How can an antibody hold a helical surface where acids and bases lie close together, beside a few exposed hydrocarbon side chains? Burying a charge costs it its water, and a side chain that suits one neighbor may repel the next. This was the problem posed by a site on MiaA, the tRNA (adenosine(37)-N6)-dimethylallyltransferase from Bacteroidota. All structures and binding effects described here were predicted by a model, and none was measured.

The MiaA sequence, possibly a single domain: MHNLLKQGAIGNDYYCSSFLGKKQQSRKFTPIIIGLDAERELMYDRINRRVDIMIEDGLVEEAKALHQYKSLNALQTVGYRELFDYFDEKITLPEAIEMIKMNTRRFAKRQMTWFKRTNGVEWFDYTTPPAEIINYIERKL

The starting antibody Fv: VH: QVQLKQSDAELVKPGASVKISCKASGYIDDEQAIHWVKQKPEQGLDWIGYISPSTGSTKYNEKFKDKVTLTADKSSSTASMHLNSLTSEDSAVYFCKRRDDDGHYWGQGTTLTVSS VL: DILMTQSHKFMSTSVGDRVSITCKASQDISDLVAWYQQKPGRSPKVLIYSATYRYTGVPDRFTGSGSGTDFTLTISNVQSEDLTDYFCQQYLLQPHTFGVGTKLELK

In silico complex, binder last:
């Protein structure tokens, strides 16, 4: 369970491709960082597939064994919370699984939103013509 | 690339025990489980259970829990299935399998024949 | 245990045709179904995971569809190498269970 959040939500493949260009106007470098926003659909597909792997490897049964301890803060995480609601008969098992996938995707989106607020990154859609990106880089030189 | 190599076919007598091994080559993530499957001729596939190599945790299909013991040795990247008290009903092809972020891998199968 | 039912043990087809193989689960399993191909003497090969996800290297003539209890593997433009065994598997709940398979034969 905790592996899903470490690997799927924080994993290496949400990073857009970056290109570090330099404009030297002083003794400091001014990097030009380009982000390609092509990764969202791929990230979501990877998250959904990883949730399926965790279920195949016993996530539901693991959560069942921990259900009696559901009040512990350490167990109030994506994956366990939704399955505890299923065991409490608040939702169906298919509903719990879809909520796990959705909540994991939402967590990953919030992390990407935080990353995109990092100064100095200019984001382009992955379908942006290369000439447009090159023009941007040239304007910053 | 990950490959799963299983031990050779076995011919054994009723009442004996056998170990079927499954060795991974290439890099694998020890956090993902190794599953075992039984296939008899002209019958479907039966899921036997799995073992997590990182924790040693196991789960068994109830119909195999008194027949099968799963173990894993991280240092050799080898999982093993021990079958006890063999009968002709245990004659089958046994597969190990696992899935990770990069692929879905099955061993080549180990044929077990229990014959008096 | 969740029963996976493939209603046709055998199906006849011709090269170039479209064929659909069905699988029904005894309860709602969302999209937690895999489809396997198995040639004689070989280990199963996964074609489809999560009901519709086709693995890299699997020809795009293989398509999975369905959710809940009714699932379909469709093979468009059947090739001679496709004339073999296909089965579904649920992995939502333990014990994981398989359909008994559908053998695709030359008409």

Numbering runs sequentially along each chain. Antibody residues are marked heavy-chain or light-chain, and their unmarked contact partners belong to MiaA. Each design was built on and compared with the incumbent, the best design so far.

The first design combined heavy-chain p.Asp101Tyr, replacing a salt bridge to Arg50, with light-chain p.Leu32Glu, at a residue that packed on Ile55. Predicted affinity decreased. The tyrosine lay against Arg46 and made a backbone hydrogen bond to Arg49, but the salt bridge was gone, as were heavy-chain Ala33's contacts with Asp57. The glutamate still touched Ile55 but brought its charge near Asp52. Either edit could have been responsible.

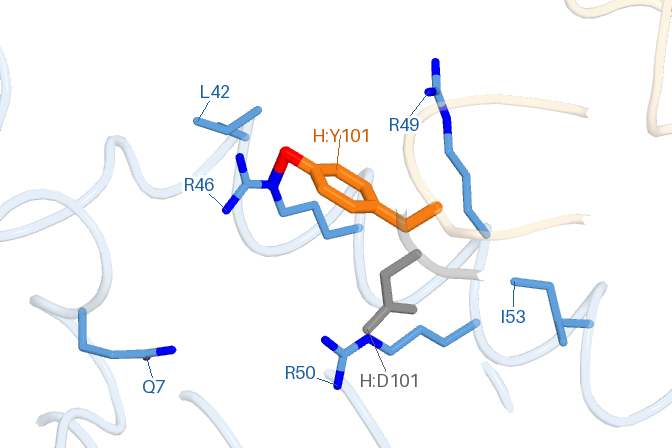
Heavy-chain p.Asp101Tyr near Arg46, Arg49 and Arg50, with the old side chain gray, the new one orange and target residues blue. In every panel, a dashed line is a polar contact in that particular model; the text goes by what most predictions agree on, which may be fewer bonds.

Heavy-chain p.Glu31Leu changed a residue with no steady contact, while light-chain p.His96Ala removed a ring that packed on Glu56 and hydrogen-bonded to its backbone. Computed binding held about level. The leucine reached Gln7 and the alanine made no lasting contact. Light-chain Gln94 picked up a hydrogen bond to the Glu56 backbone, perhaps compensating.

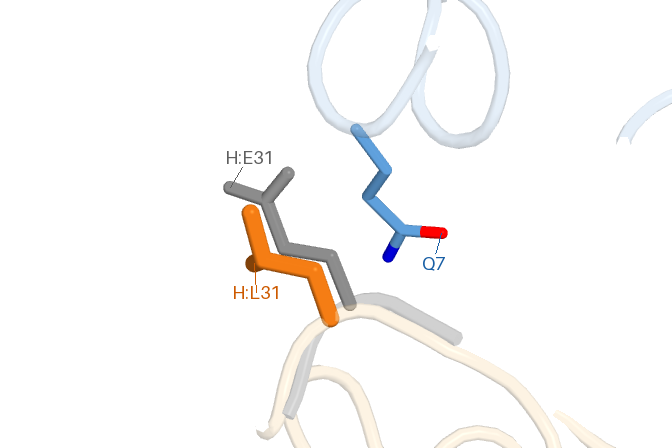
Heavy-chain p.Glu31Leu beside Gln7, with the old binder laid onto the new pose.

Next, heavy-chain p.Asp29Glu, at a position without steady contact, accompanied heavy-chain p.Arg99Ser, whose arginine had packed on Ile53 and formed a salt bridge with Glu56. The design scored about even with the incumbent. The glutamate stayed unengaged. Serine hydrogen-bonded to Glu56, and the backbone of heavy-chain Asp100 and Gly103 gained hydrogen bonds to Arg49, which may have offset the lost bridge.

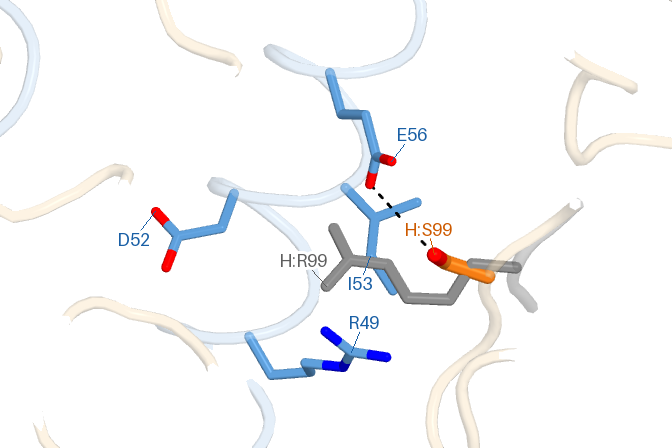
Heavy-chain p.Arg99Ser among Arg49, Asp52, Ile53 and Glu56.

Light-chain p.Asp28Glu lengthened a residue resting on Pro94, and light-chain p.Tyr53Leu replaced one with no steady partner. Predicted affinity was essentially unchanged. The glutamate only grazed Pro94 and the leucine found no partner either, suggesting that these peripheral side chains contributed little.

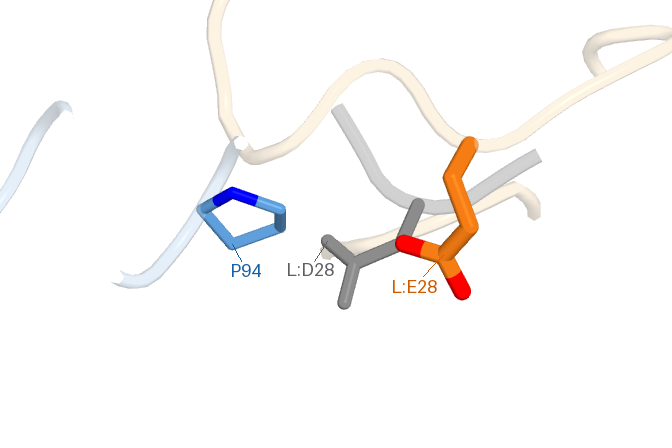
Light-chain p.Asp28Glu beside Pro94.

Heavy-chain p.Asp101Glu extended the acid paired with Arg50. With it came light-chain p.Tyr91Glu, where tyrosine had hydrogen-bonded to Asp52 and packed on both Asp52 and Glu56. Computed binding went down. The heavy-chain glutamate kept the salt bridge and spread over Arg46, Arg49, Arg50 and Ile53. The light-chain glutamate, however, pressed against Glu56, which lost its bridge to heavy-chain Lys97. Repulsion there was the likelier cause.

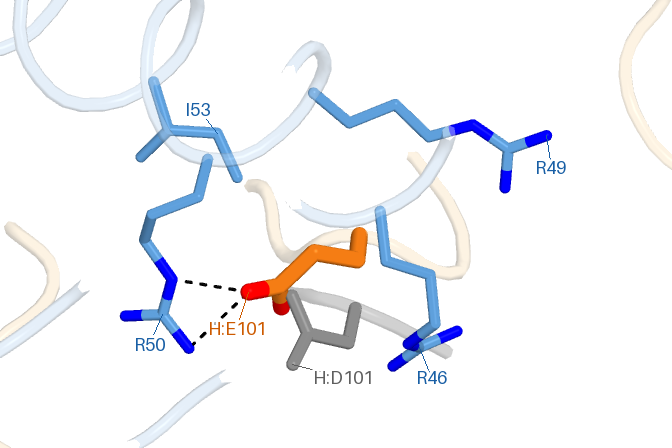
Heavy-chain p.Asp101Glu among Arg46, Arg49, Arg50 and Ile53, with the old binder laid onto the new pose.

Light-chain p.Leu32Val shortened the residue on Ile55, and light-chain p.Gln94Lys changed one that packed on Glu61 and hydrogen-bonded to it through its own backbone. Predicted affinity stayed much the same. Lysine kept those contacts and added a salt bridge to Glu61 and a hydrogen bond to the Glu56 backbone, while valine merely brushed Ile55 and Ile97. Gains and losses may have cancelled, although exposed salt bridges are often worth little.

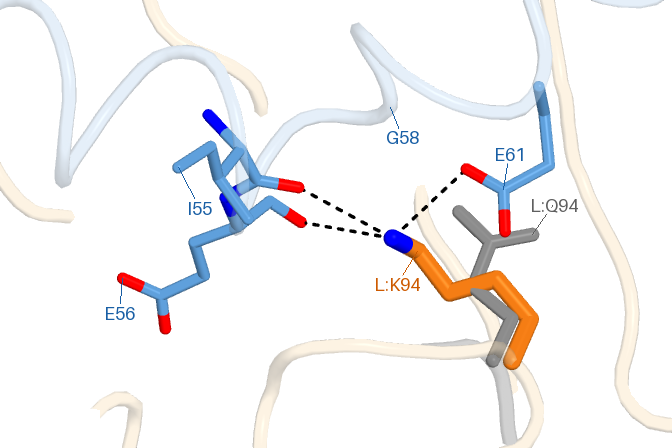
Light-chain p.Gln94Lys near Ile55, Glu56, Gly58 and Glu61.

Light-chain p.Tyr49Arg replaced a framework tyrosine that lay on Asp52 and hydrogen-bonded to Glu56, and light-chain p.Leu92Glu replaced a leucine lying on MiaA's Leu93 and Ile97. This design scored far below the incumbent. Its position on the target was too uncertain to assign contacts. Putting a carboxylate against a hydrophobic patch was a plausible cause, but the arginine could not be excluded.

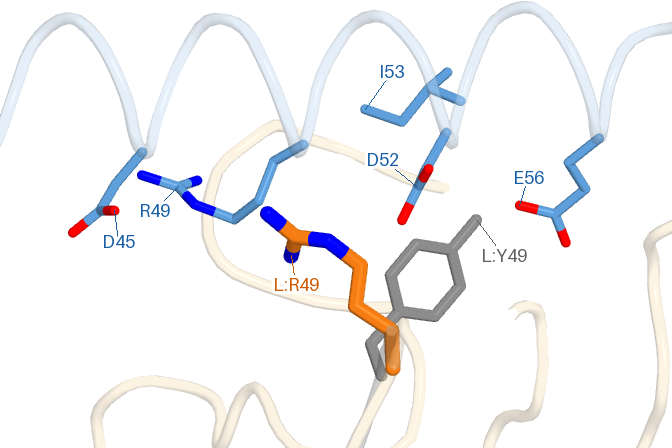
Light-chain p.Tyr49Arg near Arg49, Asp52 and Glu56, with the variant laid onto the earlier design's pose.

Heavy-chain p.Tyr50Phe removed the hydroxyl from a residue that packed on Asp57 and hydrogen-bonded to its backbone. Alongside it, light-chain p.Leu92Gln altered the contact with MiaA's Leu93 and Ile97. Computed binding went down sharply, and again no reliable pose emerged. Both designs with a polar residue at light-chain 92 had fared badly, hinting that the patch needed a nonpolar partner, though the missing hydroxyl might also have mattered.

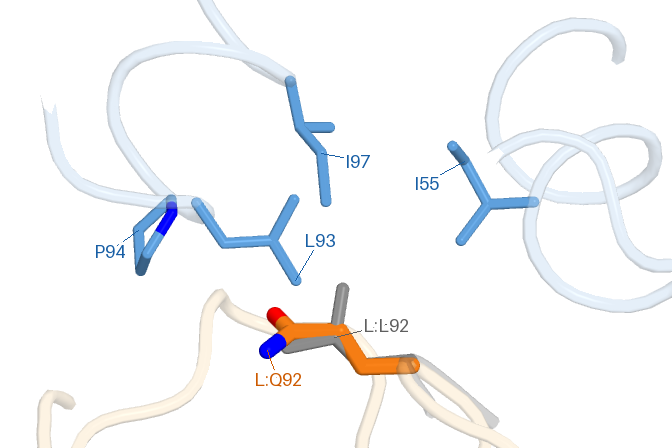
Light-chain p.Leu92Gln near the target's Ile55, Leu93, Pro94 and Ile97.

Light-chain p.Ser30Ile enlarged a residue touching Pro94, while light-chain p.Tyr91His changed the ring lying on Asp52 and Glu56. The result was a near tie with the incumbent. Isoleucine reached both Pro94 and Ile97, and histidine kept the Glu56 packing but let go of Asp52. The tyrosine's hydrogen bond thus seemed dispensable, unless the isoleucine made up for it.

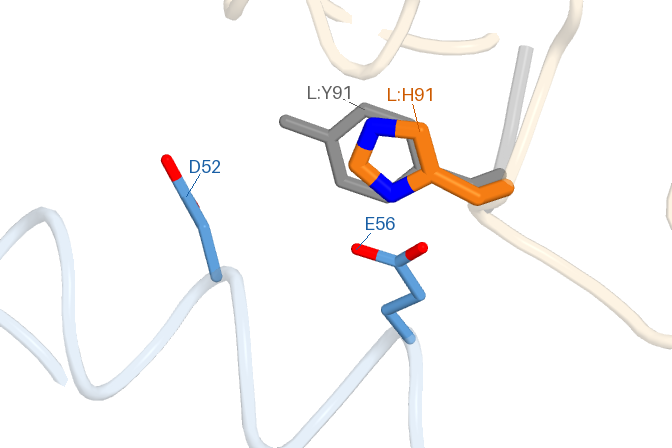
Light-chain p.Tyr91His beside Asp52 and Glu56.

Light-chain p.Tyr53Asp, at a residue without steady contact, was paired with light-chain p.Tyr91Asp, at the tyrosine against Asp52 and Glu56. Predicted affinity decreased steeply. The first aspartate remained unengaged, but the second sat against the like charge of Glu56. Together with the glutamate and histidine results, this suggested that light-chain 91 tolerated another ring but not an acid.

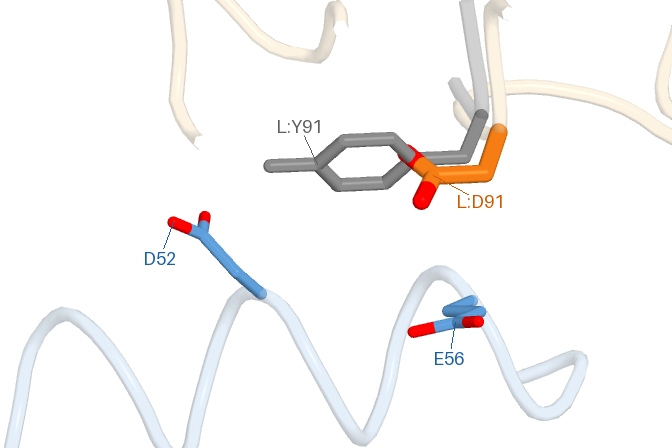
Light-chain p.Tyr91Asp beside Asp52 and Glu56.

Heavy-chain p.Ala33Tyr enlarged a residue that touched Asp57 and made a backbone hydrogen bond to it, and light-chain p.Gln94Leu replaced the glutamine on Glu61. Computed binding went up, and this design became the incumbent, carrying both edits forward. Tyrosine packed on Asp57 without the hydrogen bond, while leucine preserved both Glu61 contacts. Several other contacts disappeared, including light-chain Tyr91's hydrogen bond to Asp52. The contacts did not explain the gain, though either side chain may have buried more nonpolar surface.

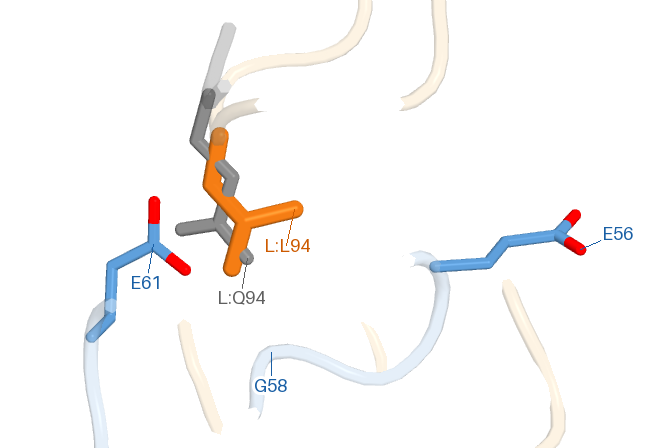
Light-chain p.Gln94Leu near Glu56, Gly58 and Glu61.

Light-chain p.Asp31Trp replaced an acid close to Asp52, and light-chain p.Ser50Asp replaced a serine hydrogen-bonded to that same residue. The design scored below the new incumbent. Tryptophan hydrogen-bonded to Asp52 and packed on it, Ile97 and Glu98, while light-chain Asp28 lost touch with Pro94. The new aspartate turned a hydrogen bond into a like-charge encounter with Asp52, which probably outweighed any benefit from the tryptophan.

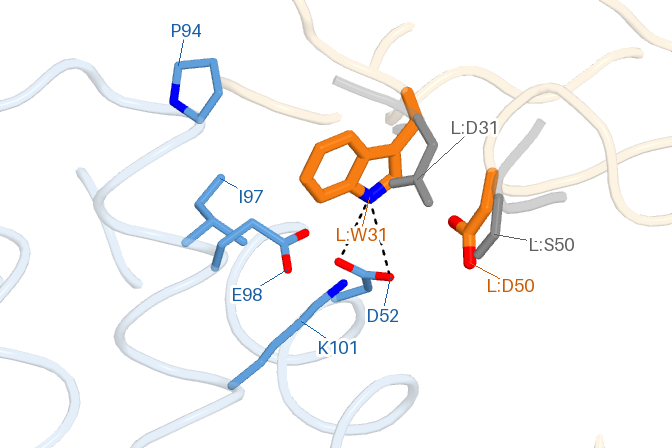
Light-chain p.Asp31Trp and p.Ser50Asp near Asp52, Pro94, Ile97, Glu98 and Lys101.

Heavy-chain p.Asp101Ser shortened a residue that, in this incumbent, packed on and salt-bridged Arg50 and made a backbone hydrogen bond to Arg49. Light-chain p.Leu94Met changed the leucine on Glu61. Predicted affinity decreased. Methionine kept the Glu61 contacts and added Gly58, but serine only skimmed Arg46 and Ile53, and heavy-chain Tyr50 lost its hydrogen bond to Asp57. Serine was probably too small to replace what the aspartate had supplied.

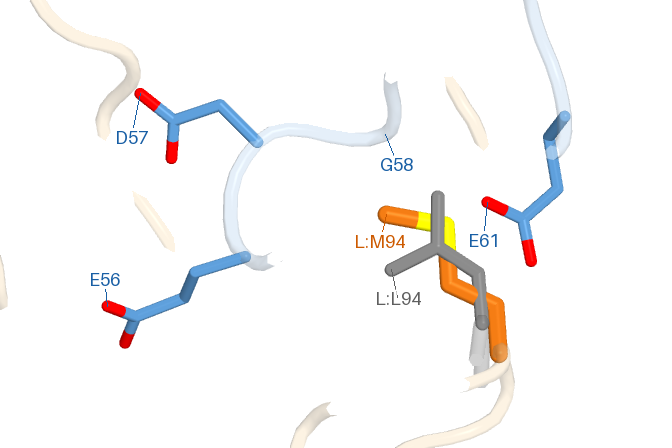
Light-chain p.Leu94Met near Glu56, Asp57, Gly58 and Glu61.

Heavy-chain p.Asp101Leu changed the same partner of Arg49 and Arg50, together with light-chain p.Leu92Ile, whose leucine by now touched only MiaA's Leu93. Predicted affinity increased, and the design took over as incumbent with both edits. The heavy-chain leucine gave up the salt bridge but kept the backbone hydrogen bond and packed on Arg46, Arg49, Arg50 and Ile53. Arginines have hydrocarbon stems, so a basic cluster can offer a nonpolar surface. The isoleucine reached Ile97 as well as Leu93, and better packing at either position could have accounted for the gain.

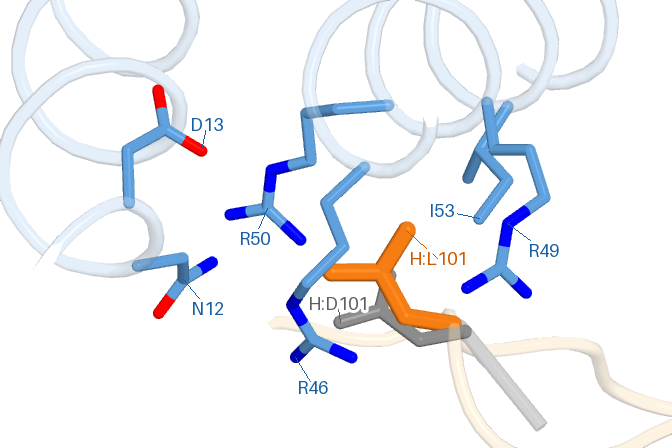
Heavy-chain p.Asp101Leu among Arg46, Arg49, Arg50 and Ile53.

Heavy-chain p.His104Phe and light-chain p.Ala51Gly both changed residues lacking steady target contacts. Computed binding hardly moved, and the incumbent stood. Neither replacement engaged MiaA, which probably explained the indifference.

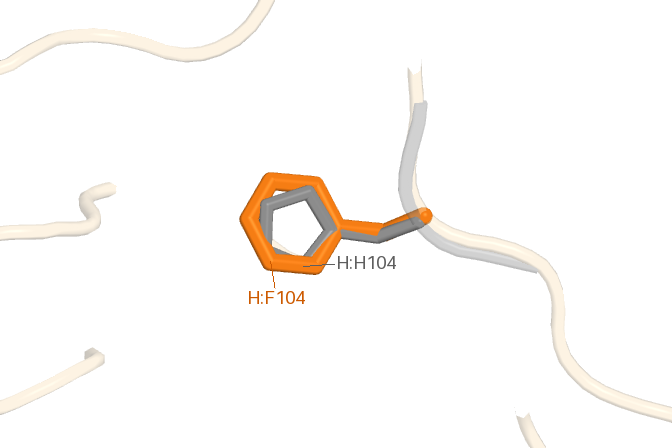
Heavy-chain p.His104Phe, with no target residue close enough to be drawn.

The best design overall therefore carried heavy-chain p.Ala33Tyr and p.Asp101Leu with light-chain p.Leu92Ile and p.Gln94Leu. It scored far above the start, and its interface was predicted with confidence.

Its sequence: VH: QVQLKQSDAELVKPGASVKISCKASGYIDDEQYIHWVKQKPEQGLDWIGYISPSTGSTKYNEKFKDKVTLTADKSSSTASMHLNSLTSEDSAVYFCKRRDLDGHYWGQGTTLTVSS VL: DILMTQSHKFMSTSVGDRVSITCKASQDISDLVAWYQQKPGRSPKVLIYSATYRYTGVPDRFTGSGSGTDFTLTISNVQSEDLTDYFCQQYILLPHTFGVGTKLELK

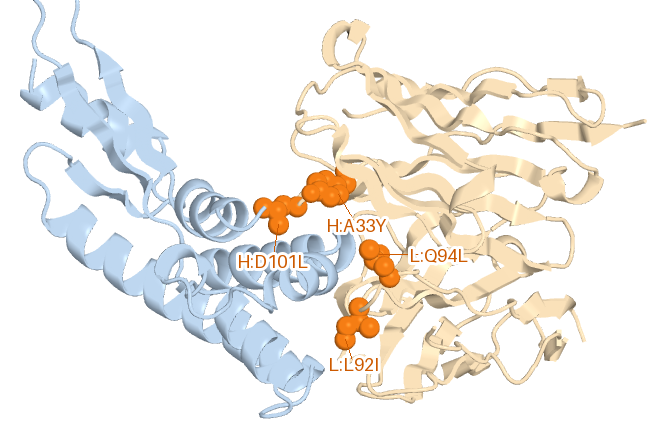
The whole final complex, with MiaA pale blue, the antibody pale orange and side chains that differ from the start as orange spheres.

The predictions favored a polar center flanked by nonpolar packing, although edits always came in pairs and none was tested alone. At the center, MiaA's Glu56 was held by basic heavy-chain Lys97 and Arg99 and by the rings of light-chain Tyr91 and His96. Asp57 took hydrogen bonds from heavy-chain His35 and Tyr50, with heavy-chain Tyr33 packed alongside, and Asp52 took one from light-chain Ser50.

On the flanks, the predictions favored branched hydrocarbons: light-chain Ile92 on MiaA's Leu93 and Ile97, light-chain Leu94 over Gly58 and Glu61, and heavy-chain Leu101 across the arginines and Ile53, with neighboring heavy-chain Asp102 bridging to Arg46. They disfavored new acids near Asp52 or Glu56 (light-chain 32, 50 and 91), polar side chains at light-chain 92, and shrinking heavy-chain 101 to serine.